Interviewer: The target is an archaeal SufE family protein: MALSYLKEMQEALIGLEPREMLGELIEIGKGLSQLPEELCSDDNRVSGCVSEVHIIAHLDRHGNIIYEGRADSLIVRGYLAILITALSGMKPQEIVQHAEKEVMRFTSETNITVSMIQSRANAFSNVFKKMIKLAGAL

The starting nanobody, numbered sequentially along its chain, is: DVQLVESGGGVVQPGGSLRLSCVASGYPFSKILFGWYRQAPGKEREKVAHISRLGTTYYADSAKGRFTISRDESKNTVYLQMNSLRPEDTAAYYCRAMVLSLQKIYWGQGTLVTVSS

In silico complex, binder last:
């Protein structure tokens, strides 16, 4: 599940120049169905630098994780949207045990963080860390 | 949904040229990223080239220097110009569209290219 989506996204983003990568992340971010503001709280805010991000996770009736989130920055929202799509539908244990390897491969192969200012790179890392932590608590 | 119709395949001698076409409909053309893939009998499908919304191109090593991907906004068409064809290029060629804002991928039906004497 997650492997095929990240591979497809990797193939679409590989070879893009930095400015174009930012543009594609913005387009992806525009498509995220965002967590309603009334459900955003300090408890579900991603800690770390800079932009405001909120993420929640729950299990569906089959024990698969469902992520929902909101992000103020369209670029960070694009990255969040990719991870939500990639990781939702997995078992929490699979995420805790295996997701880092696959997300790191995606990041390396696309050079998605190479074009980013440090605060965005930190936000990407903290979004992923929050998603792992949420999976571990389920 | 994006619909993709490929054409331009055929039989050609080694050293010859072909131009493949892929007409896209069902979504604004300017918002679609395109690729060409191929699958030879008994082999896995492989990327040949892709082109971004802004025209940035990427080529597999097997295609560099011989193939050119391009897009024509006025005709809603993506092309693969294939020059200096070799028997190893014999395959079904597929157009692939990706709409990143929808996070969806679409495939055409394929067009056959045969390179033989």
């Amino acid at each position: 599940m997650a492997l095929s989506y990240l591979k497809e996204m990797q193939e679409a983003l590989i070879g893009l120049e930095p400015r174009e990568m930012l543009g594609e992340l913005i387009e992806i971010g525009k498509g995220l169905s965002q967590l309603p503001e009334e459900l955003c709280s300090d408890d579900n805010r991603v800690s770390g630098c800079v932009s405001e991000v909120h993420i929640i996770a729950h299990l569906d009736r089959h024990g698969n994780i469902i992520y929902e989130g909101r992000a103020d920055s369209l670029i960070v929202r694009g990255y969040l949207a990719i991870l939500i799509t990639a990781l939702s539908g997995m078992k929490p244990q699979e995420i805790v045990q295996h997701a880092e390897k696959e997300v790191m491969r995606f990041t390396s192969e696309t050079n998605i963080t190479v074009s980013m200012i440090q605060s965005r790179a930190n936000a990407f890392s903290n979004v992923f860390k929050k998603m792992i932590k949420l999976a571990g608590a389920l | 949904d994006v619909q993709l119709v490929e054409s331009g395949g055929g039989v050609v001698q080694p050293g010859g040229s072909l131009r493949l076409s892929c007409v896209a409909s069902g979504y604004p053309f300017s918002k679609i990223l395109f690729g060409w893939y191929r699958q030879a009998p008994g082999k896995e499908r492989e990327k040949v080239a892709h082109i971004s919304r802004l025209g940035t191109t990427y080529y597999a090593d097997s295609a560099k220097g011989r193939f050119t991907i391009s897009r024509d906004e006025s005709k809603n068409t993506v092309y693969l110009q294939m020059n200096s064809l070799r028997p190893e290029d014999t395959a079904a060629y597929y157009c692939r569209a990706m709409v990143l804002s929808l996070q969806k991928i679409y495939w055409g039906q394929g067009t056959l290219v045969t390179v033989s004497s």

Designer: Every structure and outcome here is computed, not measured.

Interviewer: Is the G55S variant worth pursuing for binding?

Designer: Not for binding; the prediction is about unchanged. Neither glycine nor serine at this CDR2 position makes lasting contact with the target. The starting design remains the current lead.

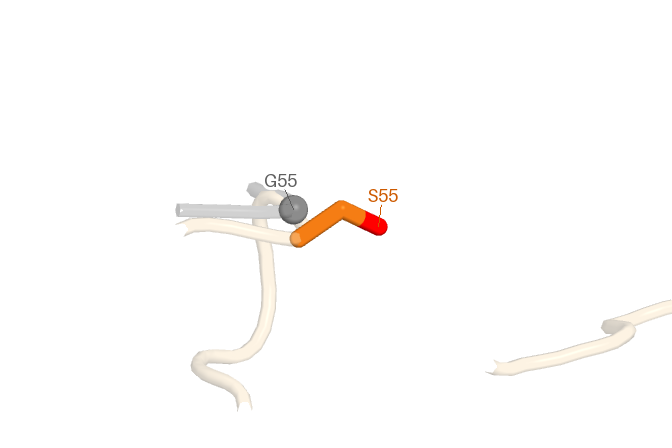
G55S, with no target residue near enough to draw; close-ups show old side chains gray, new ones orange and target residues blue. The close-ups each come from a single predicted structure, whose polar contacts are dashed; the text goes by what most predictions agree on, which may be fewer bonds.

Interviewer: Does combining L54R, G55S and S101R help or hurt?

Designer: It helps predicted binding, and all three edits carry forward. In CDR3, S101 only grazes the target, whereas the longer arginine reaches target K30 and G31. Binder position 54 still rests against target E20. The added reach may explain the gain, but neither arginine is tested alone.

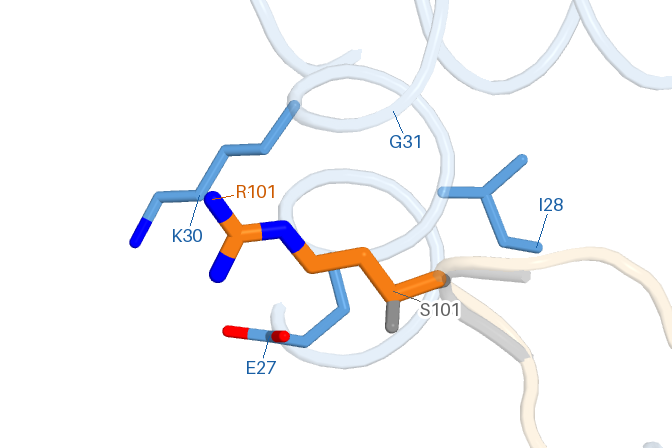
S101R near target E27, I28, K30 and G31.

Interviewer: Does I105F reduce the binder's affinity?

Designer: No, it raises predicted affinity greatly and joins the current lead. Isoleucine at this CDR3 position touches only target E8, while phenylalanine spans Y5, E8 and M9. The broad ring probably covers that helix face better.

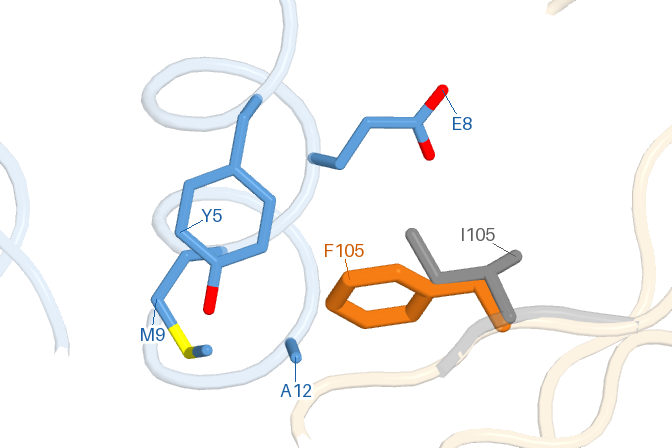
I105F near target Y5, E8, M9 and A12.

Interviewer: What happens to binding with R53H and L100I?

Designer: It is predicted to fall sharply. In CDR2, a salt bridge to target E24 becomes a hydrogen bond. In CDR3, isoleucine trades target M9 and I28 for A12 and L13. Either the lost charge pairing or the shifted packing could be responsible.

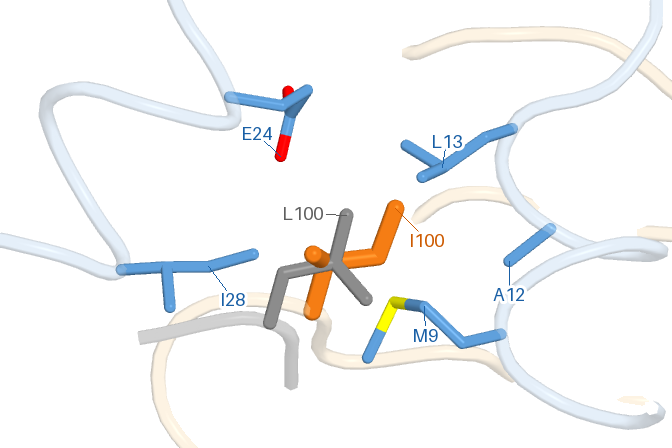
L100I near target M9, A12, L13, E24 and I28.

Interviewer: Is S52R with R96K worth pursuing?

Designer: No, modelled binding is far worse. The small S52 in CDR2 hydrogen-bonds to target E20, while arginine reaches instead for the backbone of target A12 and I14. In CDR3, R96 forms salt bridges with target E8 and E11, and lysine keeps only the first.

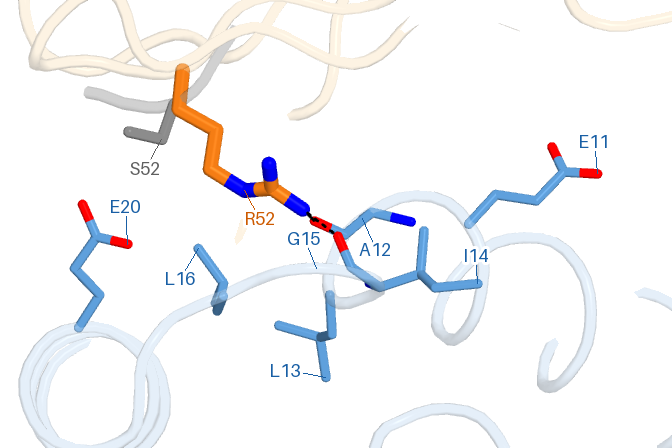
S52R near target A12, I14, L16 and E20.

Interviewer: Do S52E, Y58W and R101F help or hurt?

Designer: They hurt predicted binding badly. Glutamate replaces the hydrogen bond to target E20 with a nearby like charge, and phenylalanine loses the salt bridge R101 makes to target E27 in the current lead. Both plausibly suit this acidic helix poorly. Tryptophan also shifts a CDR2 contact from target I14 to G15.

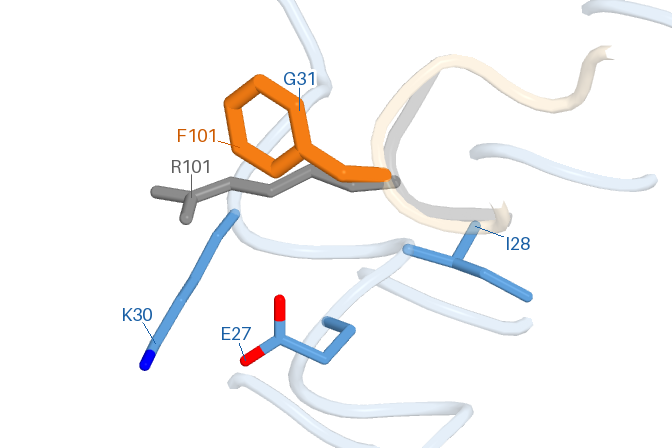
R101F near target E27, I28, K30 and G31.

Interviewer: Do S52T and R96T reduce affinity?

Designer: Yes, computed affinity drops. T52 keeps the hydrogen bond to target E20, but T96 loses the salt bridges to target E8 and E11. That loss seems the likelier cause, though this step cannot separate the edits.

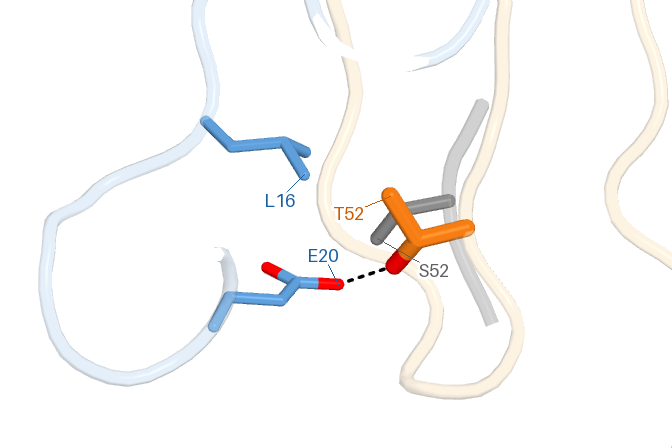
S52T near target L16 and E20.

Interviewer: What happens with I32L and M98L?

Designer: Binding is expected to go up, and both enter the current lead. Position 32 in CDR1 has no stable target contact either way. Position 98 in CDR3 moves from target A12 to M9, perhaps a better hydrophobic fit. Elsewhere, binder Y37 and R96 lose polar contacts with target E11 and E8, so the contacts explain the gain only partly.

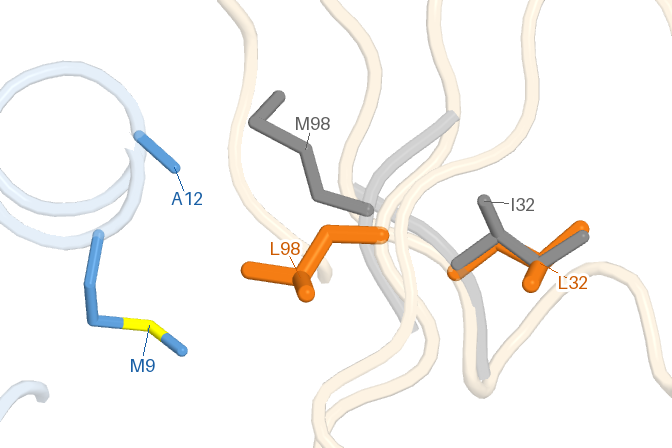
M98L and I32L, with target M9 and A12.

Interviewer: Is R54S with L100M worth pursuing?

Designer: No, it is predicted to bind worse. Serine swaps packing against target E20 for a hydrogen bond, and methionine adds target M9 to leucine's contacts. Neither looks harmful, although binder T56 and F105 lose touch with target L16 and A12, respectively.

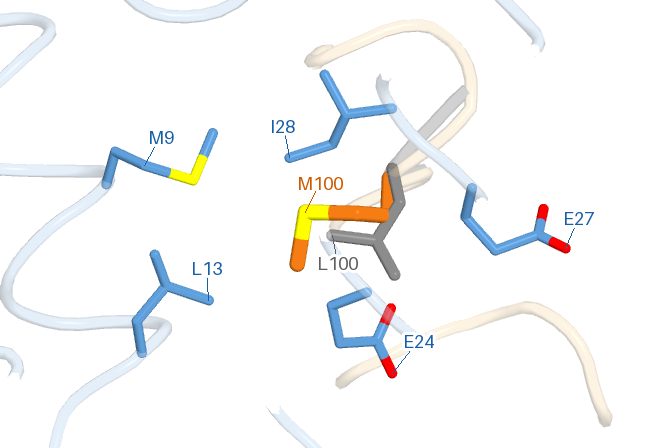
L100M near target M9, E24, E27 and I28.

Interviewer: Do R54L, L98M and R101Y help or hurt?

Designer: They hurt considerably in the prediction. L54 still lies against target E20, and M98 touches target M9 and A12. Tyrosine stays against target K30 and G31 but cannot form the salt bridge to E27. That may matter, but so may the two reversions.

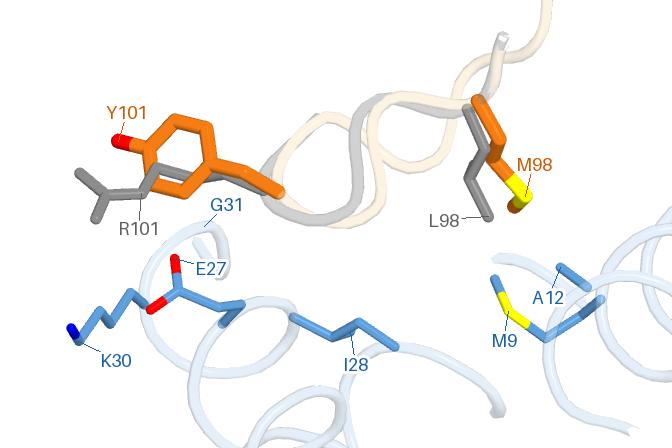
R101Y and L98M, with target M9, A12, E27, K30 and G31.

Interviewer: Does Y58D reduce affinity?

Designer: No, predicted affinity stays about level, and the current lead keeps tyrosine. Aspartate still touches target I14, suggesting that this contact does not need an aromatic ring.

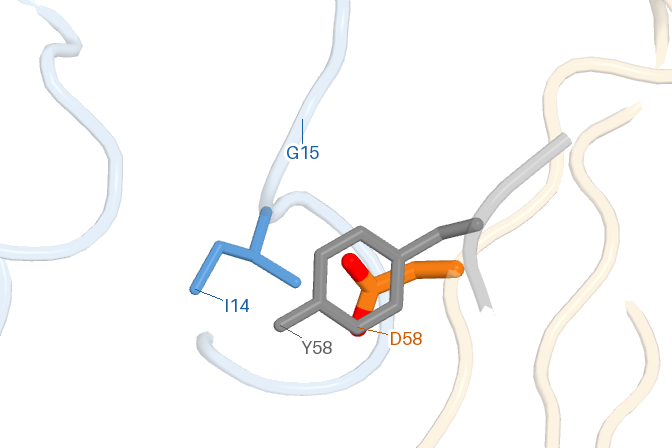
Y58D near target I14 and G15.

Interviewer: What happens with S52N, L100I and R101D?

Designer: Modelled binding goes down. Asparagine gives up the hydrogen bond to target E20, while isoleucine keeps leucine's partners. Aspartate, short and negative, loses the salt bridge to target E27. Binder K31 picks up that glutamate, apparently without making up for the losses.

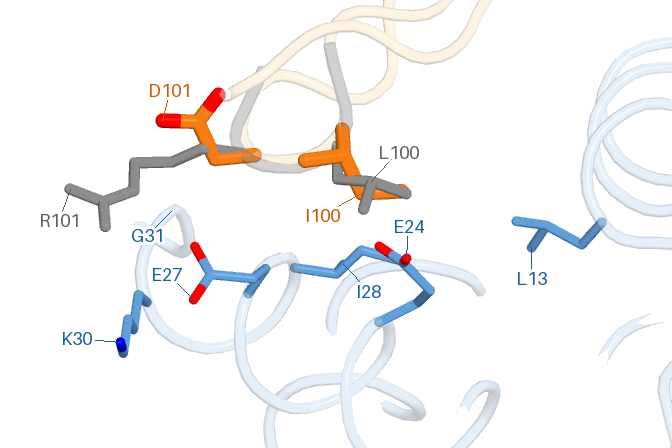
L100I and R101D near target E24, E27, I28, K30 and G31.

Interviewer: Is R96L with Q103I worth pursuing?

Designer: No, expected binding is much weaker. Q103 in CDR3 hydrogen-bonds to target Y5, T85 and the backbone of A81. Isoleucine occupies the same site, but its side chain cannot make those bonds. R96 hardly reaches the target in the current lead, so I suspect Q103I, though it is not isolated.

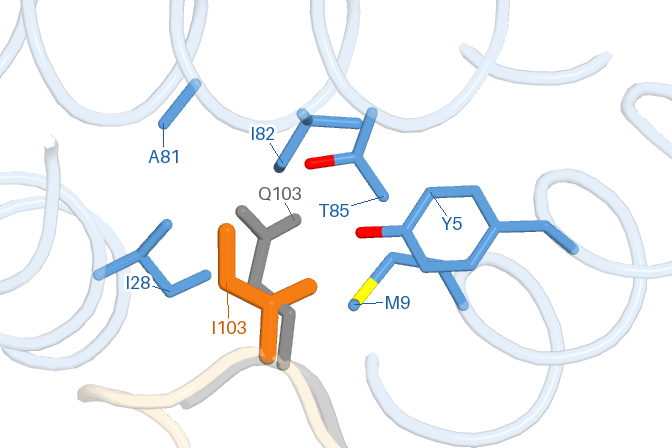
Q103I near target Y5, M9, I28, A81 and T85.

Interviewer: Does L98K help or hurt?

Designer: It hurts predicted binding severely. Lysine gains a salt bridge and a backbone hydrogen bond with target E8 but leaves target M9. Nonpolar packing here appears to be worth more than another charge pair.

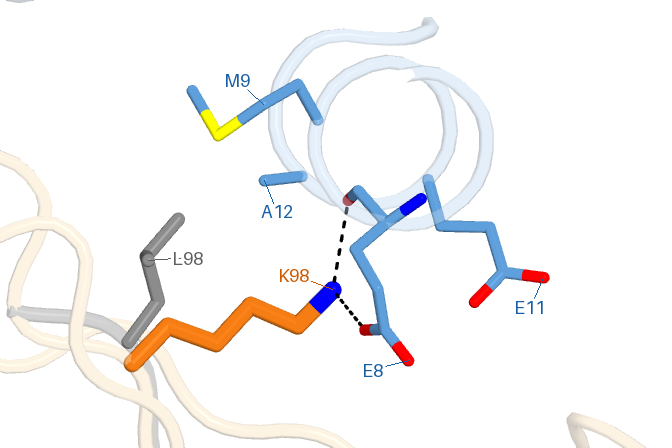
L98K near target E8, M9, E11 and A12.

Interviewer: Do H50W and L100F reduce affinity?

Designer: Yes, they lower computed affinity. H50 in CDR2 hydrogen-bonds to the backbone of target E11 and I14, and tryptophan loses both bonds. F100 touches more of the target, including M9, L13 and L16, but binder L98 loses M9. The extra bulk may disturb the existing fit.

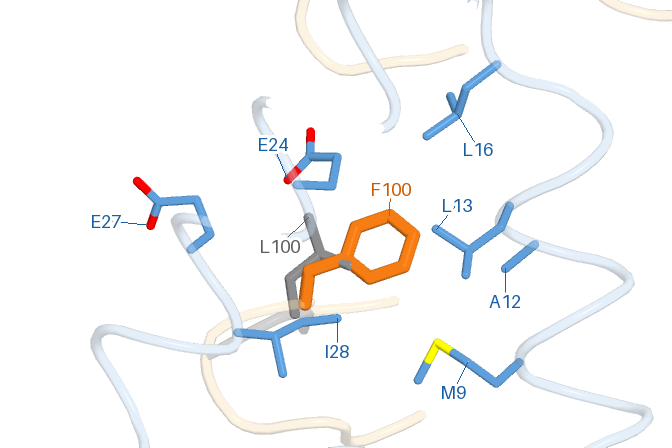
L100F near target M9, A12, L13, L16, E24 and I28.

Interviewer: What happens with R54G and F105I?

Designer: Predicted binding drops steeply. Glycine only brushes target E20, and isoleucine keeps target E8 but loses M9 and A12. This agrees with the earlier gain from phenylalanine, though glycine may add to the loss.

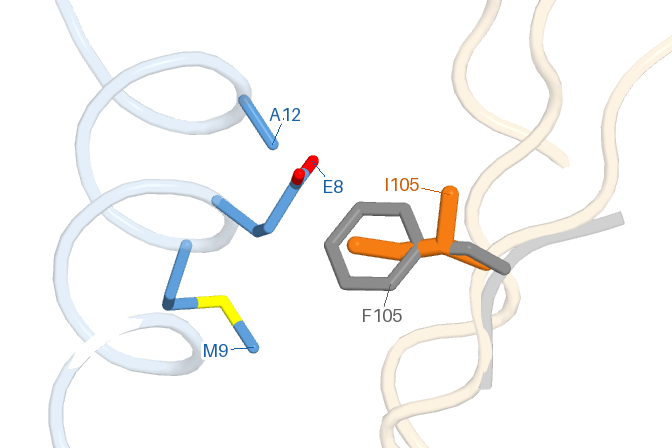
F105I near target E8, M9 and A12.

Interviewer: Is L98M with R101I worth pursuing?

Designer: No, it is modelled to bind far worse. Methionine touches target M9 and A12, while binder F105 loses A12. Isoleucine lies against target E27 and K30 without a salt bridge. Arginine's charge again seems useful, but methionine may share the blame.

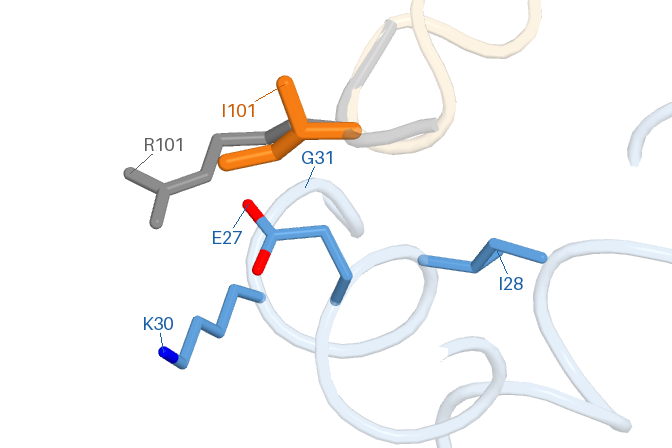
R101I near target E27, I28, K30 and G31.

Interviewer: Which design is best overall?

Designer: The one carrying I32L, L54R, G55S, M98L, S101R and I105F. Its interface is confidently modelled, and it is predicted to bind far better than the start: DVQLVESGGGVVQPGGSLRLSCVASGYPFSKLLFGWYRQAPGKEREKVAHISRRSTTYYADSAKGRFTISRDESKNTVYLQMNSLRPEDTAAYYCRALVLRLQKFYWGQGTLVTVSS

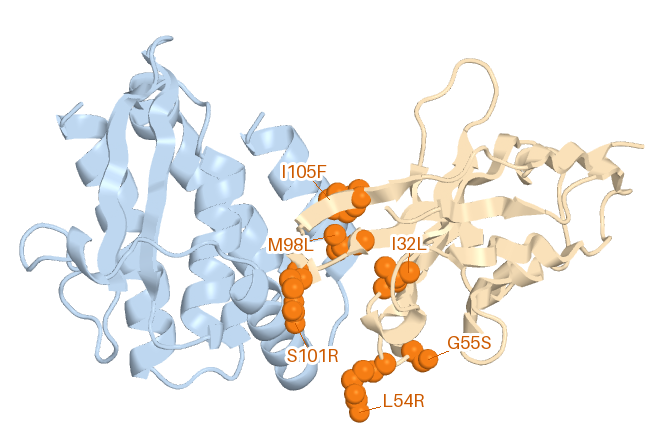
The final complex, with the target pale blue, the binder pale orange and side chains that differ from the start as orange spheres.

Interviewer: What does this target want from a binder?

Designer: The predictions favor nonpolar CDR3 side chains around target M9, A12 and I28. Single edits support an aromatic ring at binder position 105 and leucine over lysine at 98, while combined edits suggest keeping leucine at 100.

Around that patch, they favor hydrogen-bond donors and positive charges, though this evidence also comes from combined edits. Binder S52 and T56 meet target E20, binder R53 and R101 pair with target E24 and E27, and binder H50 holds the target backbone. Binder Q103 bonds to target Y5, A81 and T85. Binder positions 55 and 58 tolerate the substitutions tried.

The predictions argue against acidic side chains facing target E20 or E27, and against giving up established hydrogen bonds for bulk or extra packing.